A helical minibinder against bacterial sigma-24

The starting design, a 72-residue minibinder, lay with its second and third helices against a helical region of RNA polymerase subunit sigma-24. The structures and outcomes described here all came from computer prediction, and none was measured in an experiment.

Target sequence: MVKAERSLIDRSRQGDGEAFSLLVRRYEDRIFRLAKSVCSGLPSEAEDVYQETFLTAFKKIKGFRQDSDLGTWLYRIASNLCFMRHRKKKSEPFVPLLDRPHDHDDEPGHRQFPDGLPTPEEAARKKELVDHVAKALGKLPMDYRLVLTLRDIEGLSNEETAKILKLSLAAVKSRLHRGRLFLRDEFERIANPSSAARISRR

Starting binder sequence: MTKLEKKIEKILKPMIEKGHLSIDEMIDIGFAVMKKNGNTDKPENRKIMYNVLYKFLEILDEVDKKREKKKK

Predicted structure:
């Protein structure tokens, strides 16, 4: 844990809302990605999980143990909220709102490790790729999406993923294997499209 | 094209074997390598990143299997 982050955690535990807001900015994109990848049939549900995650975190940060990883703790809160919402969900299909969440083409795409400012074209290509990954994840059952998101989207270890989700390592690995095979099939299909959107050869 | 895919894979494989690498980090690395080779905006290069994603997931499986065998 970096020295600056520890200071923000300590101040947040004492009720400093500005310090907590800075912690939120460090993790907001990761938590929103989790909510979109796992909880979403609707963008509004992802936003609700995102907001409730940080509200819950603010209420509980006094009990956060400093020897624990804050990111892991936040992922656990968000994952539990996604799971509880899924349990309460009626068997009605969700219709995605494709026109709204990322229709602002003048915005930077995703938060990434910049080596310099990306051009608008580079940002758009990265966003397109990430959106396709998210759509492919959306085709999987939620328990598969959750494991894949934590492990392969957020880069957590198998052990961290098992801890967050309260699963055995074997269960995590089994879901990863089957989910990764599905995603590879999806990416191969996109890379070699036979759809009407592909321009035929001249 | 395939040379660029192999170059990206060569960078990614030891990073995955050493520790954890997310899809976002993999994507950043892939585009950084493509940028250094002057290829980031060409339409033919869209296939490269999807092929790299495919390979990335394959390497993750390989590394997970090797770690399981070595834990004994």
């Amino acid at each position: 844990m970096v020295k600056a982050e520890r200071s923000l955690i300590d101040r947040s535990r004492q009720g400093d809302g500005e310090a907590f807001s800075l912690l939120v900015r460090r993790y907001e994109d990761r938590i929103f990605r989790l909510a979109k990848s796992v909880c979403s049939g609707l963008p509004s549900e992802a936003e609700d999980v995102y907001q409730e995650t940080f509200l819950t975190a603010f209420k509980k940060i006094k009990g956060f143990r400093q020897d624990s990883d804050l990111g892991t703790w936040l992922y656990r809160i968000a994952s539990n909220l996604c799971f509880m919402r899924h349990r309460k969900k009626k068997s009605e299909p969700f219709v995605p709102l494709l026109d709204r969440p990322h229709d602002h083409d003048d915005e930077p795409g995703h938060r990434q490790f910049p080596d310099g400012l990306p051009t608008p074209e580079e940002a758009a290509r990265k966003k397109e790729l990430v959106d396709h990954v998210a759509k492919a994840l959306g085709k999987l059952p939620m328990d598969y999406r959750l494991v894949l998101t934590l492990r392969d989207i957020e880069g957590l270890s198998n052990e961290e993923t098992a801890k967050i989700l309260k699963l055995s390592l074997a269960a995590v690995k089994s879901r990863l294997h089957r989910g990764r095979l599905f995603l590879r099939d999806e990416f191969e299909r996109i890379a070699n499209p036979s759809s009407a959107a592909r321009i035929s050869r001249r | 094209m395939t040379k660029l895919e192999k170059k990206i894979e060569k960078i990614l494989k030891p990073m995955i074997e050493k520790g954890h690498l997310s899809i976002d980090e993999m994507i950043d690395i892939g585009f950084a390598v493509m940028k250094k080779n002057g290829n980031t905006d060409k339409p033919e290069n869209r296939k490269i990143m999807y092929n790299v994603l495919y390979k990335f997931l394959e390497i993750l499986d390989e590394v997970d299997k090797k770690r399981e065998k070595k834990k004994k």

Binder residues Ile27, Phe31, Met49, Tyr50 and Leu53 surrounded target Leu129, and the last two joined binder Leu57 against target Phe187. Farther along the third helix, acidic side chains faced the target's Arg151, Lys173, Arg180 and Arg184. All changes below were made in the binder, and residues numbered above 72 belong to the target.

The first variant was Phe31Val/Leu53Ile. Phe31 had rested against target Arg125, Lys126 and Leu129, and Leu53 against Leu129 and Phe187. Predicted affinity fell. Val31 made no lasting contact and Ile53 kept only Phe187, so these β-branched side chains probably left Leu129 poorly covered.

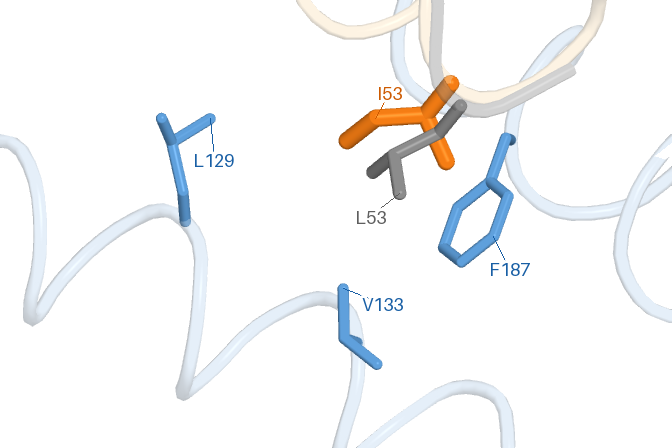
Leu53Ile is shown with target Leu129, Val133 and Phe187, with the old side chain in gray, the new one in orange and target residues in blue. Here and below, any dashes link polar atoms that lie close in one sampled model; a bond that most other predictions lack is treated as absent in the text.

Ile23Pro/Ile27Tyr/Phe31Trp altered the second helix, where Ile23 formed a backbone hydrogen bond with target Asp152, and Ile27 and Phe31 met Lys126 and Leu129. Predicted affinity fell sharply, and the binder could not be placed reliably. Proline lacks an amide hydrogen to donate, and the larger rings may have crowded the interface.

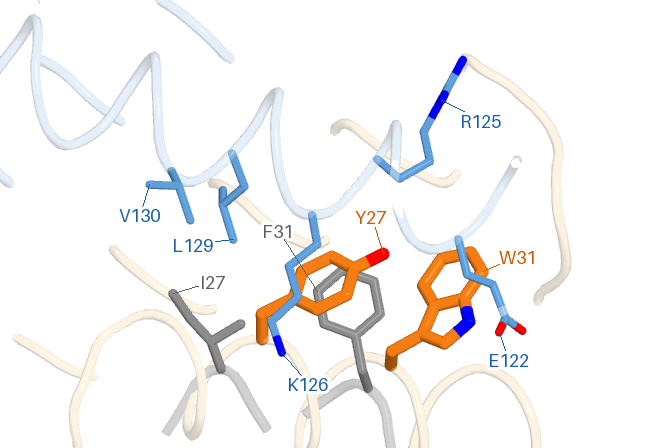
Ile27Tyr and Phe31Trp are shown near target Arg125, Lys126 and Leu129.

In Asp24Glu/Phe56His/Glu58Lys/Lys71Ala, the first two residues had only grazed the target, while Glu58 and Lys71 had formed salt bridges with its Arg184 and Glu159. Predicted affinity was about the same, and the starting design was retained. Both bridges disappeared, though Lys58 still lay against Arg184, suggesting that these pairs contributed little.

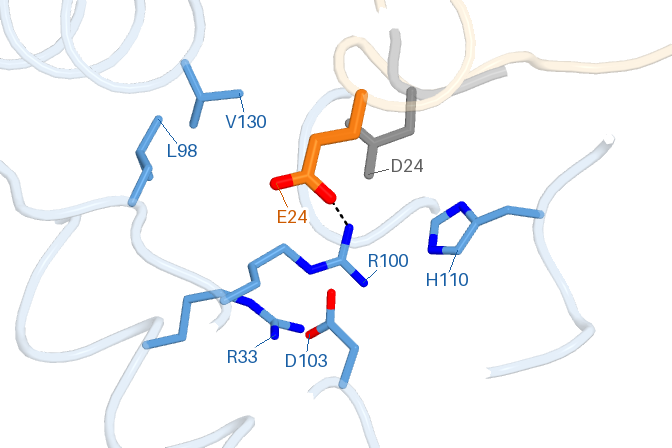
Asp24Glu is shown near target Arg33, His110 and Val130.

Next came Lys42Tyr/Leu53Phe/Asp64Gln. Lys42 had brushed target Arg125, Leu53 sat in the hydrophobic center, and Asp64 paired with target Arg151 and Arg180. The result was a large fall in predicted affinity, with no dependable binding arrangement. Extra bulk at the center or the loss of a charge between the arginines could have been responsible.

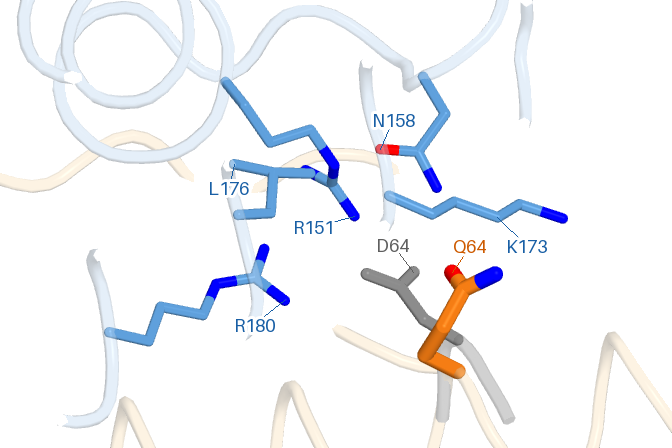
Asp64Gln, laid onto the earlier design's pose, is shown with target Arg151, Asn158 and Arg180.

Ile23Thr/Tyr50Gly/Leu53Met replaced the residue beside target Asp152 and Ile153 and both residues spanning Leu129 and Phe187. Tyr50 had also reached Ile190 and Ala191 and hydrogen-bonded to His132. Predicted affinity dropped steeply, leaving the binder's position uncertain. Glycine was the likeliest cause, since it would both strip away this broad contact and weaken the helix.

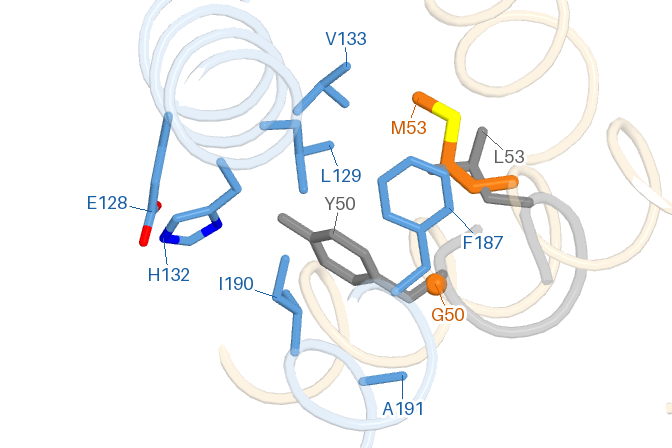
Tyr50Gly and Leu53Met are shown with target Leu129, His132, Phe187 and Ile190.

Asp61Glu/Asp64Glu lengthened two acids, both bridged to target Arg180, with Asp64 also engaging Arg151 and Asn158. Predicted affinity rose, making this the best design so far. The salt bridges survived, and although Glu64 gave up the hydrogen bond to Asn158, Glu61 gained one to target His177. Glutamate's longer reach and greater helix propensity may both have helped.

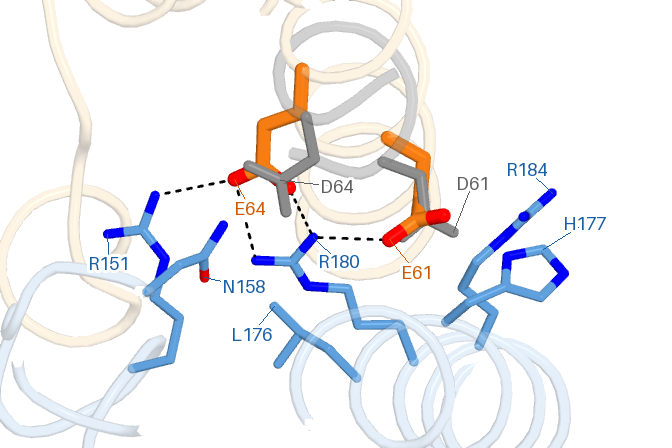
Asp61Glu and Asp64Glu are shown with target Arg151, His177 and Arg180.

Ser22His/Phe31Tyr/Arg46Lys was made on that background. Ser22 had lightly touched target Asp152 and Ile153, Phe31 met Arg125, Lys126 and Leu129, and Arg46 paired with Glu128. A large fall in predicted affinity followed. Lys46 kept its bridge and His22 bonded to the Ile153 backbone, but Tyr31 lost Arg125 and binder Ile23 lost its backbone bond to Asp152. The bulkier histidine may have displaced its neighbor.

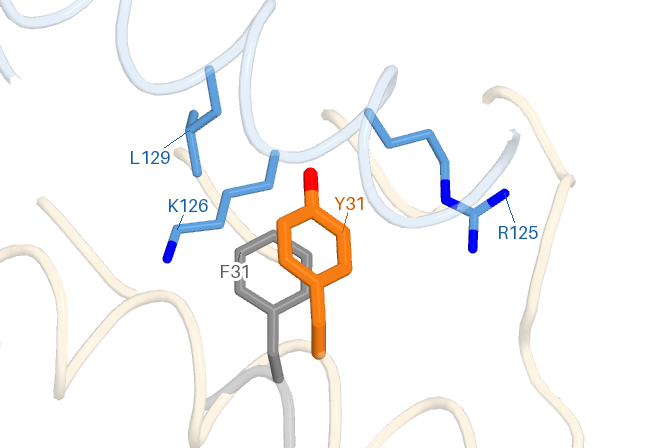
Phe31Tyr is shown with target Arg125, Lys126 and Leu129.

Ser22Thr/Asn45Gln/Tyr54Ala changed the same serine, an asparagine with no lasting target contact, and a tyrosine that touched target Glu188 and hydrogen-bonded to Arg184. Predicted affinity rose, and all three changes were carried forward. Thr22 settled against target Ile153, Gln45 hydrogen-bonded to Arg125, and Ala54 still met Arg184 and Glu188. Binder Tyr50 also regained contact with Phe187, perhaps because the smaller alanine let the helix seat more closely, though no change was tested alone.

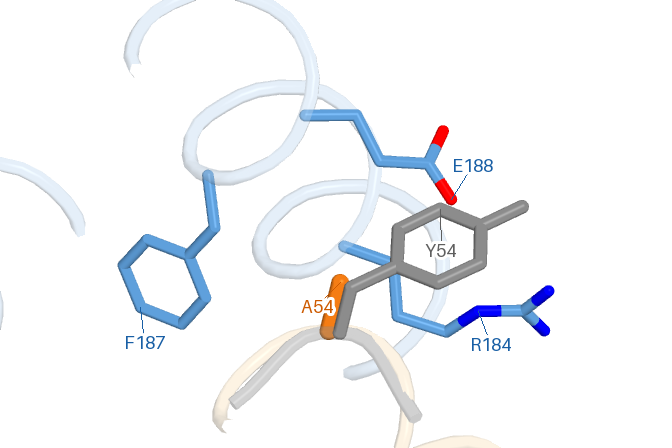
Tyr54Ala is shown with target Arg184, Phe187 and Glu188.

Thr22Met/Tyr50Arg/Ala54His revisited the contacts with target Ile153, with the patch around Leu129 and Phe187, and with Arg184 and Glu188, respectively. Predicted affinity fell greatly. The binder shifted, Met22 met target Arg33, and the backbone bond from binder Ile23 to Asp152 broke. His54 bonded to the Arg184 backbone, while Arg50 left most of the patch to pair with Glu188. That salt bridge was probably a poor exchange for buried nonpolar surface.

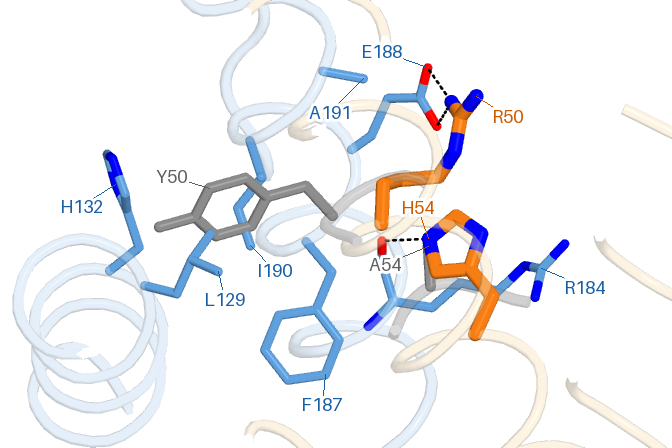
Tyr50Arg and Ala54His are shown with target Leu129, Arg184, Phe187 and Glu188.

Lys35Arg/Tyr50Met/Glu58Lys replaced the salt-bridge partners of target Glu122 and Arg184, along with the central tyrosine. Predicted affinity held roughly level, and the changes were not kept. Arg35 preserved its bridge, whereas Lys58 put a like charge beside Arg184. Met50 covered the same target residues as tyrosine without bonding to His132, suggesting that nonpolar coverage mattered more than the hydroxyl.

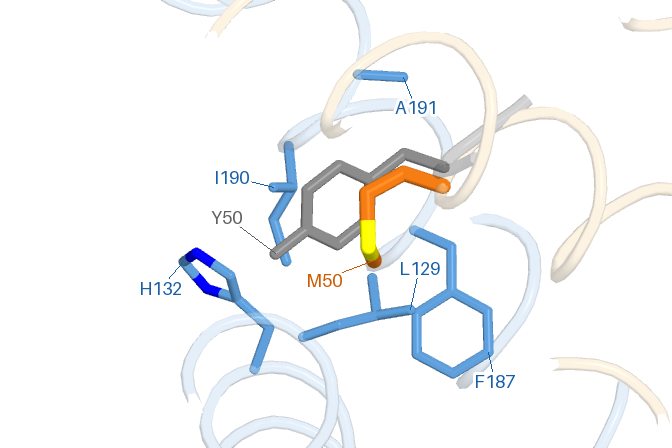
Tyr50Met is shown with target Leu129, His132, Phe187, Ile190 and Ala191.

In Ile23Leu/Phe31Leu/Lys47Glu/Tyr50Ser, the old residues had touched target Val133 and Asp152 (Ile23), Arg125, Lys126 and Leu129 (Phe31), Ala191 (Lys47) and the central patch (Tyr50). Predicted affinity went down. Leu23 kept the backbone bond but lost Val133, Leu31 lost Arg125, Glu47 hardly reached the target, and Ser50 retained only Ala191. Thinner hydrophobic packing was the probable cost.

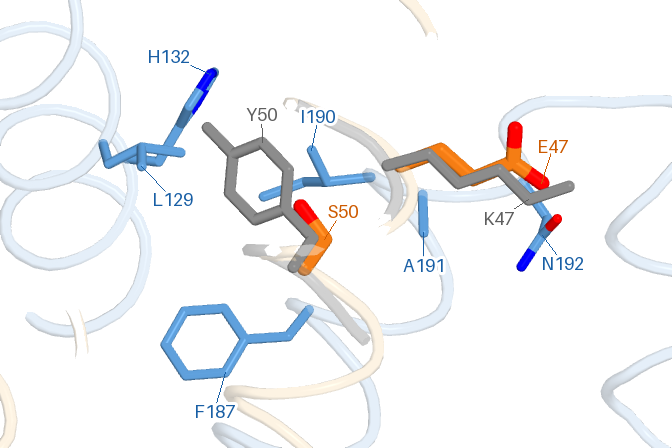
Tyr50Ser and Lys47Glu are shown near target Leu129, Phe187 and Ala191.

Ile27Val/Leu53Phe/Glu61Lys/Glu64Leu changed two residues against target Leu129 and the two acids around Arg180. Predicted affinity fell steeply, and no trustworthy complex emerged. A lysine and a leucine would face the target's arginines without neutralizing them. However, phenylalanine at position 53 had also accompanied an earlier collapse, so crowding remained a possible cause.

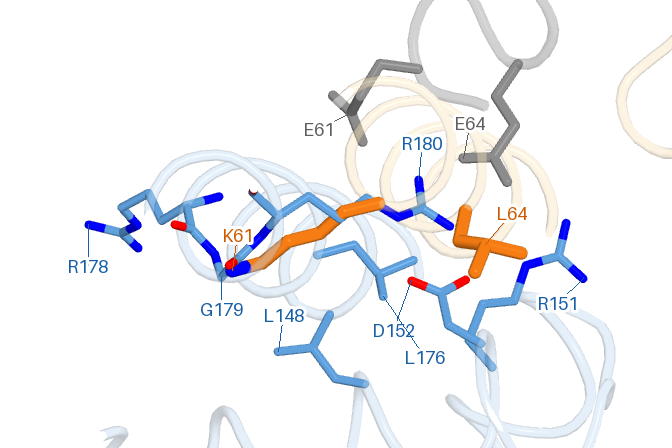
Glu61Lys and Glu64Leu, laid onto the earlier design's pose, are shown with target Arg151, Leu176 and Arg180.

Met15Glu/Asp24Phe/Lys35Arg/Tyr50Met followed. Met15 had made no consistent target contact, Asp24 and Lys35 had bridged to target Lys126 and Glu122, and Tyr50 covered the central patch. Predicted affinity rose, and this became the best design so far. Phe24 nestled among target Val130, Ile153 and the loop from Leu98 to Pro101, while Glu15 paired with Arg111. Arg35 added a bond to the Asp115 backbone, and Met50 maintained the patch. Because those last two changes had appeared in a neutral variant, the gain more likely came from Glu15, Phe24 or both engaging the target's loop.

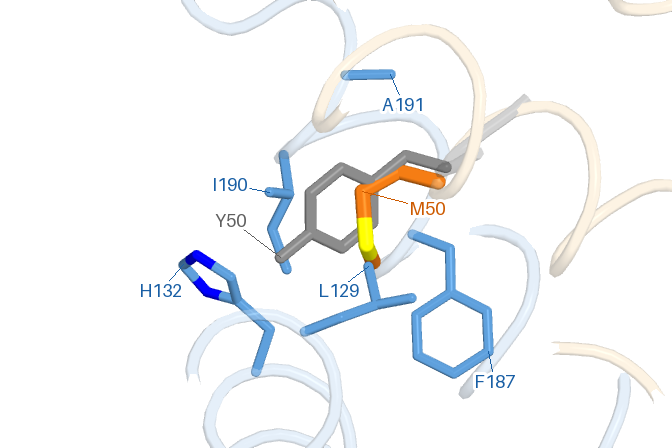
Tyr50Met is shown against target Leu129, His132 and Phe187.

Ile23Val/Thr40Val/Leu57Ile/Leu60Arg was built on this design. Ile23 had met target Val133, Asp152 and Ile153, and Thr40 had no regular partner. Both leucines touched Arg180, with Leu57 extending to Leu183, Arg184 and Phe187. There was a fall in predicted affinity. Val23 and Ile57 kept their contacts and Val40 made none, while Arg60 paired with Asp152 but brought positive charge next to Arg180. That repulsion may have outweighed the new bridge.

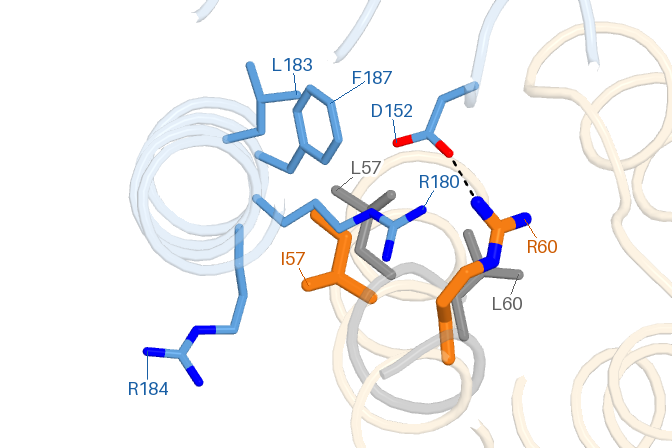
Leu57Ile and Leu60Arg are shown with target Asp152, Arg180 and Phe187.

In Lys36Arg/Gln45Ser/Arg46Met/Leu53Met, Lys36 had paired with target Asp115, Gln45 had bonded to Arg125, Arg46 had skimmed the surface near Glu128, and Leu53 had spanned Leu129 and Phe187. Predicted affinity scarcely moved, so the best design so far stood. Arg36 and Ser45 lost those bonds, perhaps offset by Met46 settling against Arg125, Glu128 and Leu129. Met53 kept both partners, suggesting that it had not driven the earlier fall alongside Tyr50Gly.

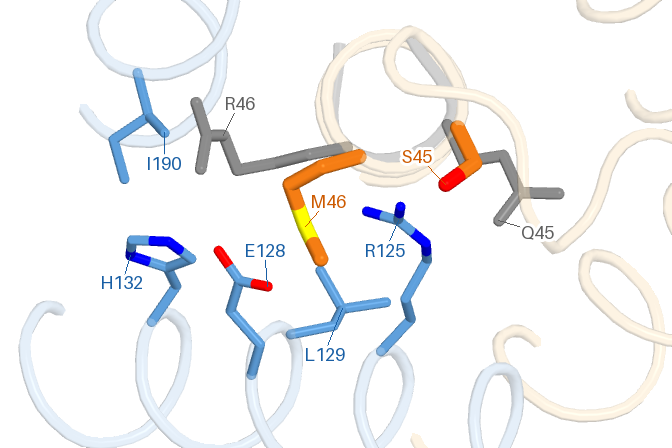
Arg46Met and Gln45Ser are shown with target Arg125, Glu128 and Leu129.

Glu25Phe/Leu57Pro replaced an acid that met target His110, Arg111 and Phe113, and the leucine reaching from Arg180 to Phe187. Predicted affinity fell sharply. Phe25 lost its hold on the loop, and Pro57 touched only Arg180. Proline probably distorted the third helix as well as removing hydrophobic contact.

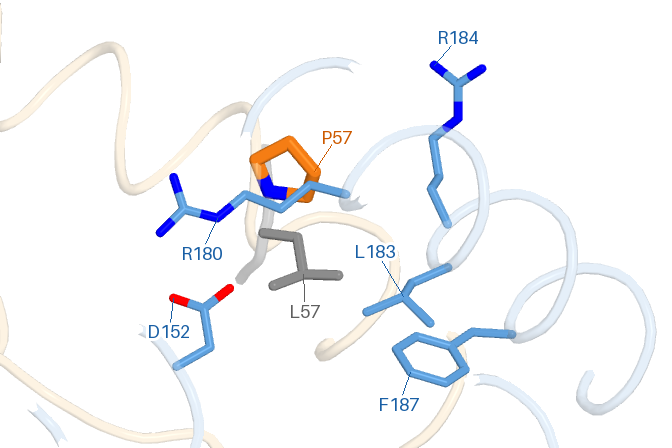
Leu57Pro is shown with target Arg180, Leu183, Arg184 and Phe187.

The best design overall was Met15Glu/Ser22Thr/Asp24Phe/Lys35Arg/Asn45Gln/Tyr50Met/Tyr54Ala/Asp61Glu/Asp64Glu. Its interface was modelled with confidence, and its predicted affinity was far above that of the start.

Final binder sequence: MTKLEKKIEKILKPEIEKGHLTIFEMIDIGFAVMRKNGNTDKPEQRKIMMNVLAKFLEILEEVEKKREKKKK

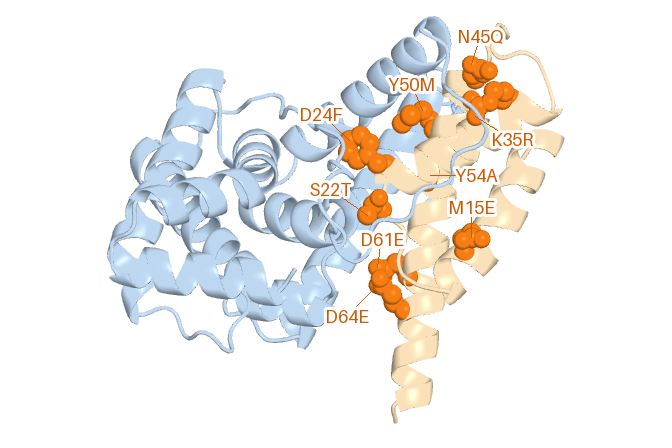
The final complex is shown with the target in pale blue, the binder in pale orange and the side chains that differ from the start as orange spheres.

Although the changes were always tested in groups, the predictions favored a well-filled hydrophobic center over target Leu129 and Phe187: tyrosine or methionine at binder position 50, leucine or methionine at 53, and leucine at 57, flanked by Ile27 and Phe31. They favored glutamates at 61 and 64 facing target Arg151, His177 and Arg180, and an intact backbone bond from binder Ile23 to target Asp152. Small residues suited binder positions 22 and 54, while Phe24, Glu15 and Glu25 extended the interface onto the target's loop. The salt bridges from binder positions 58 and 71 appeared dispensable. The predictions argued against a small or charged residue at 50, an aromatic ring at 53, proline at 23 or 57, and positive charge at 60 or 61 beside target Arg180.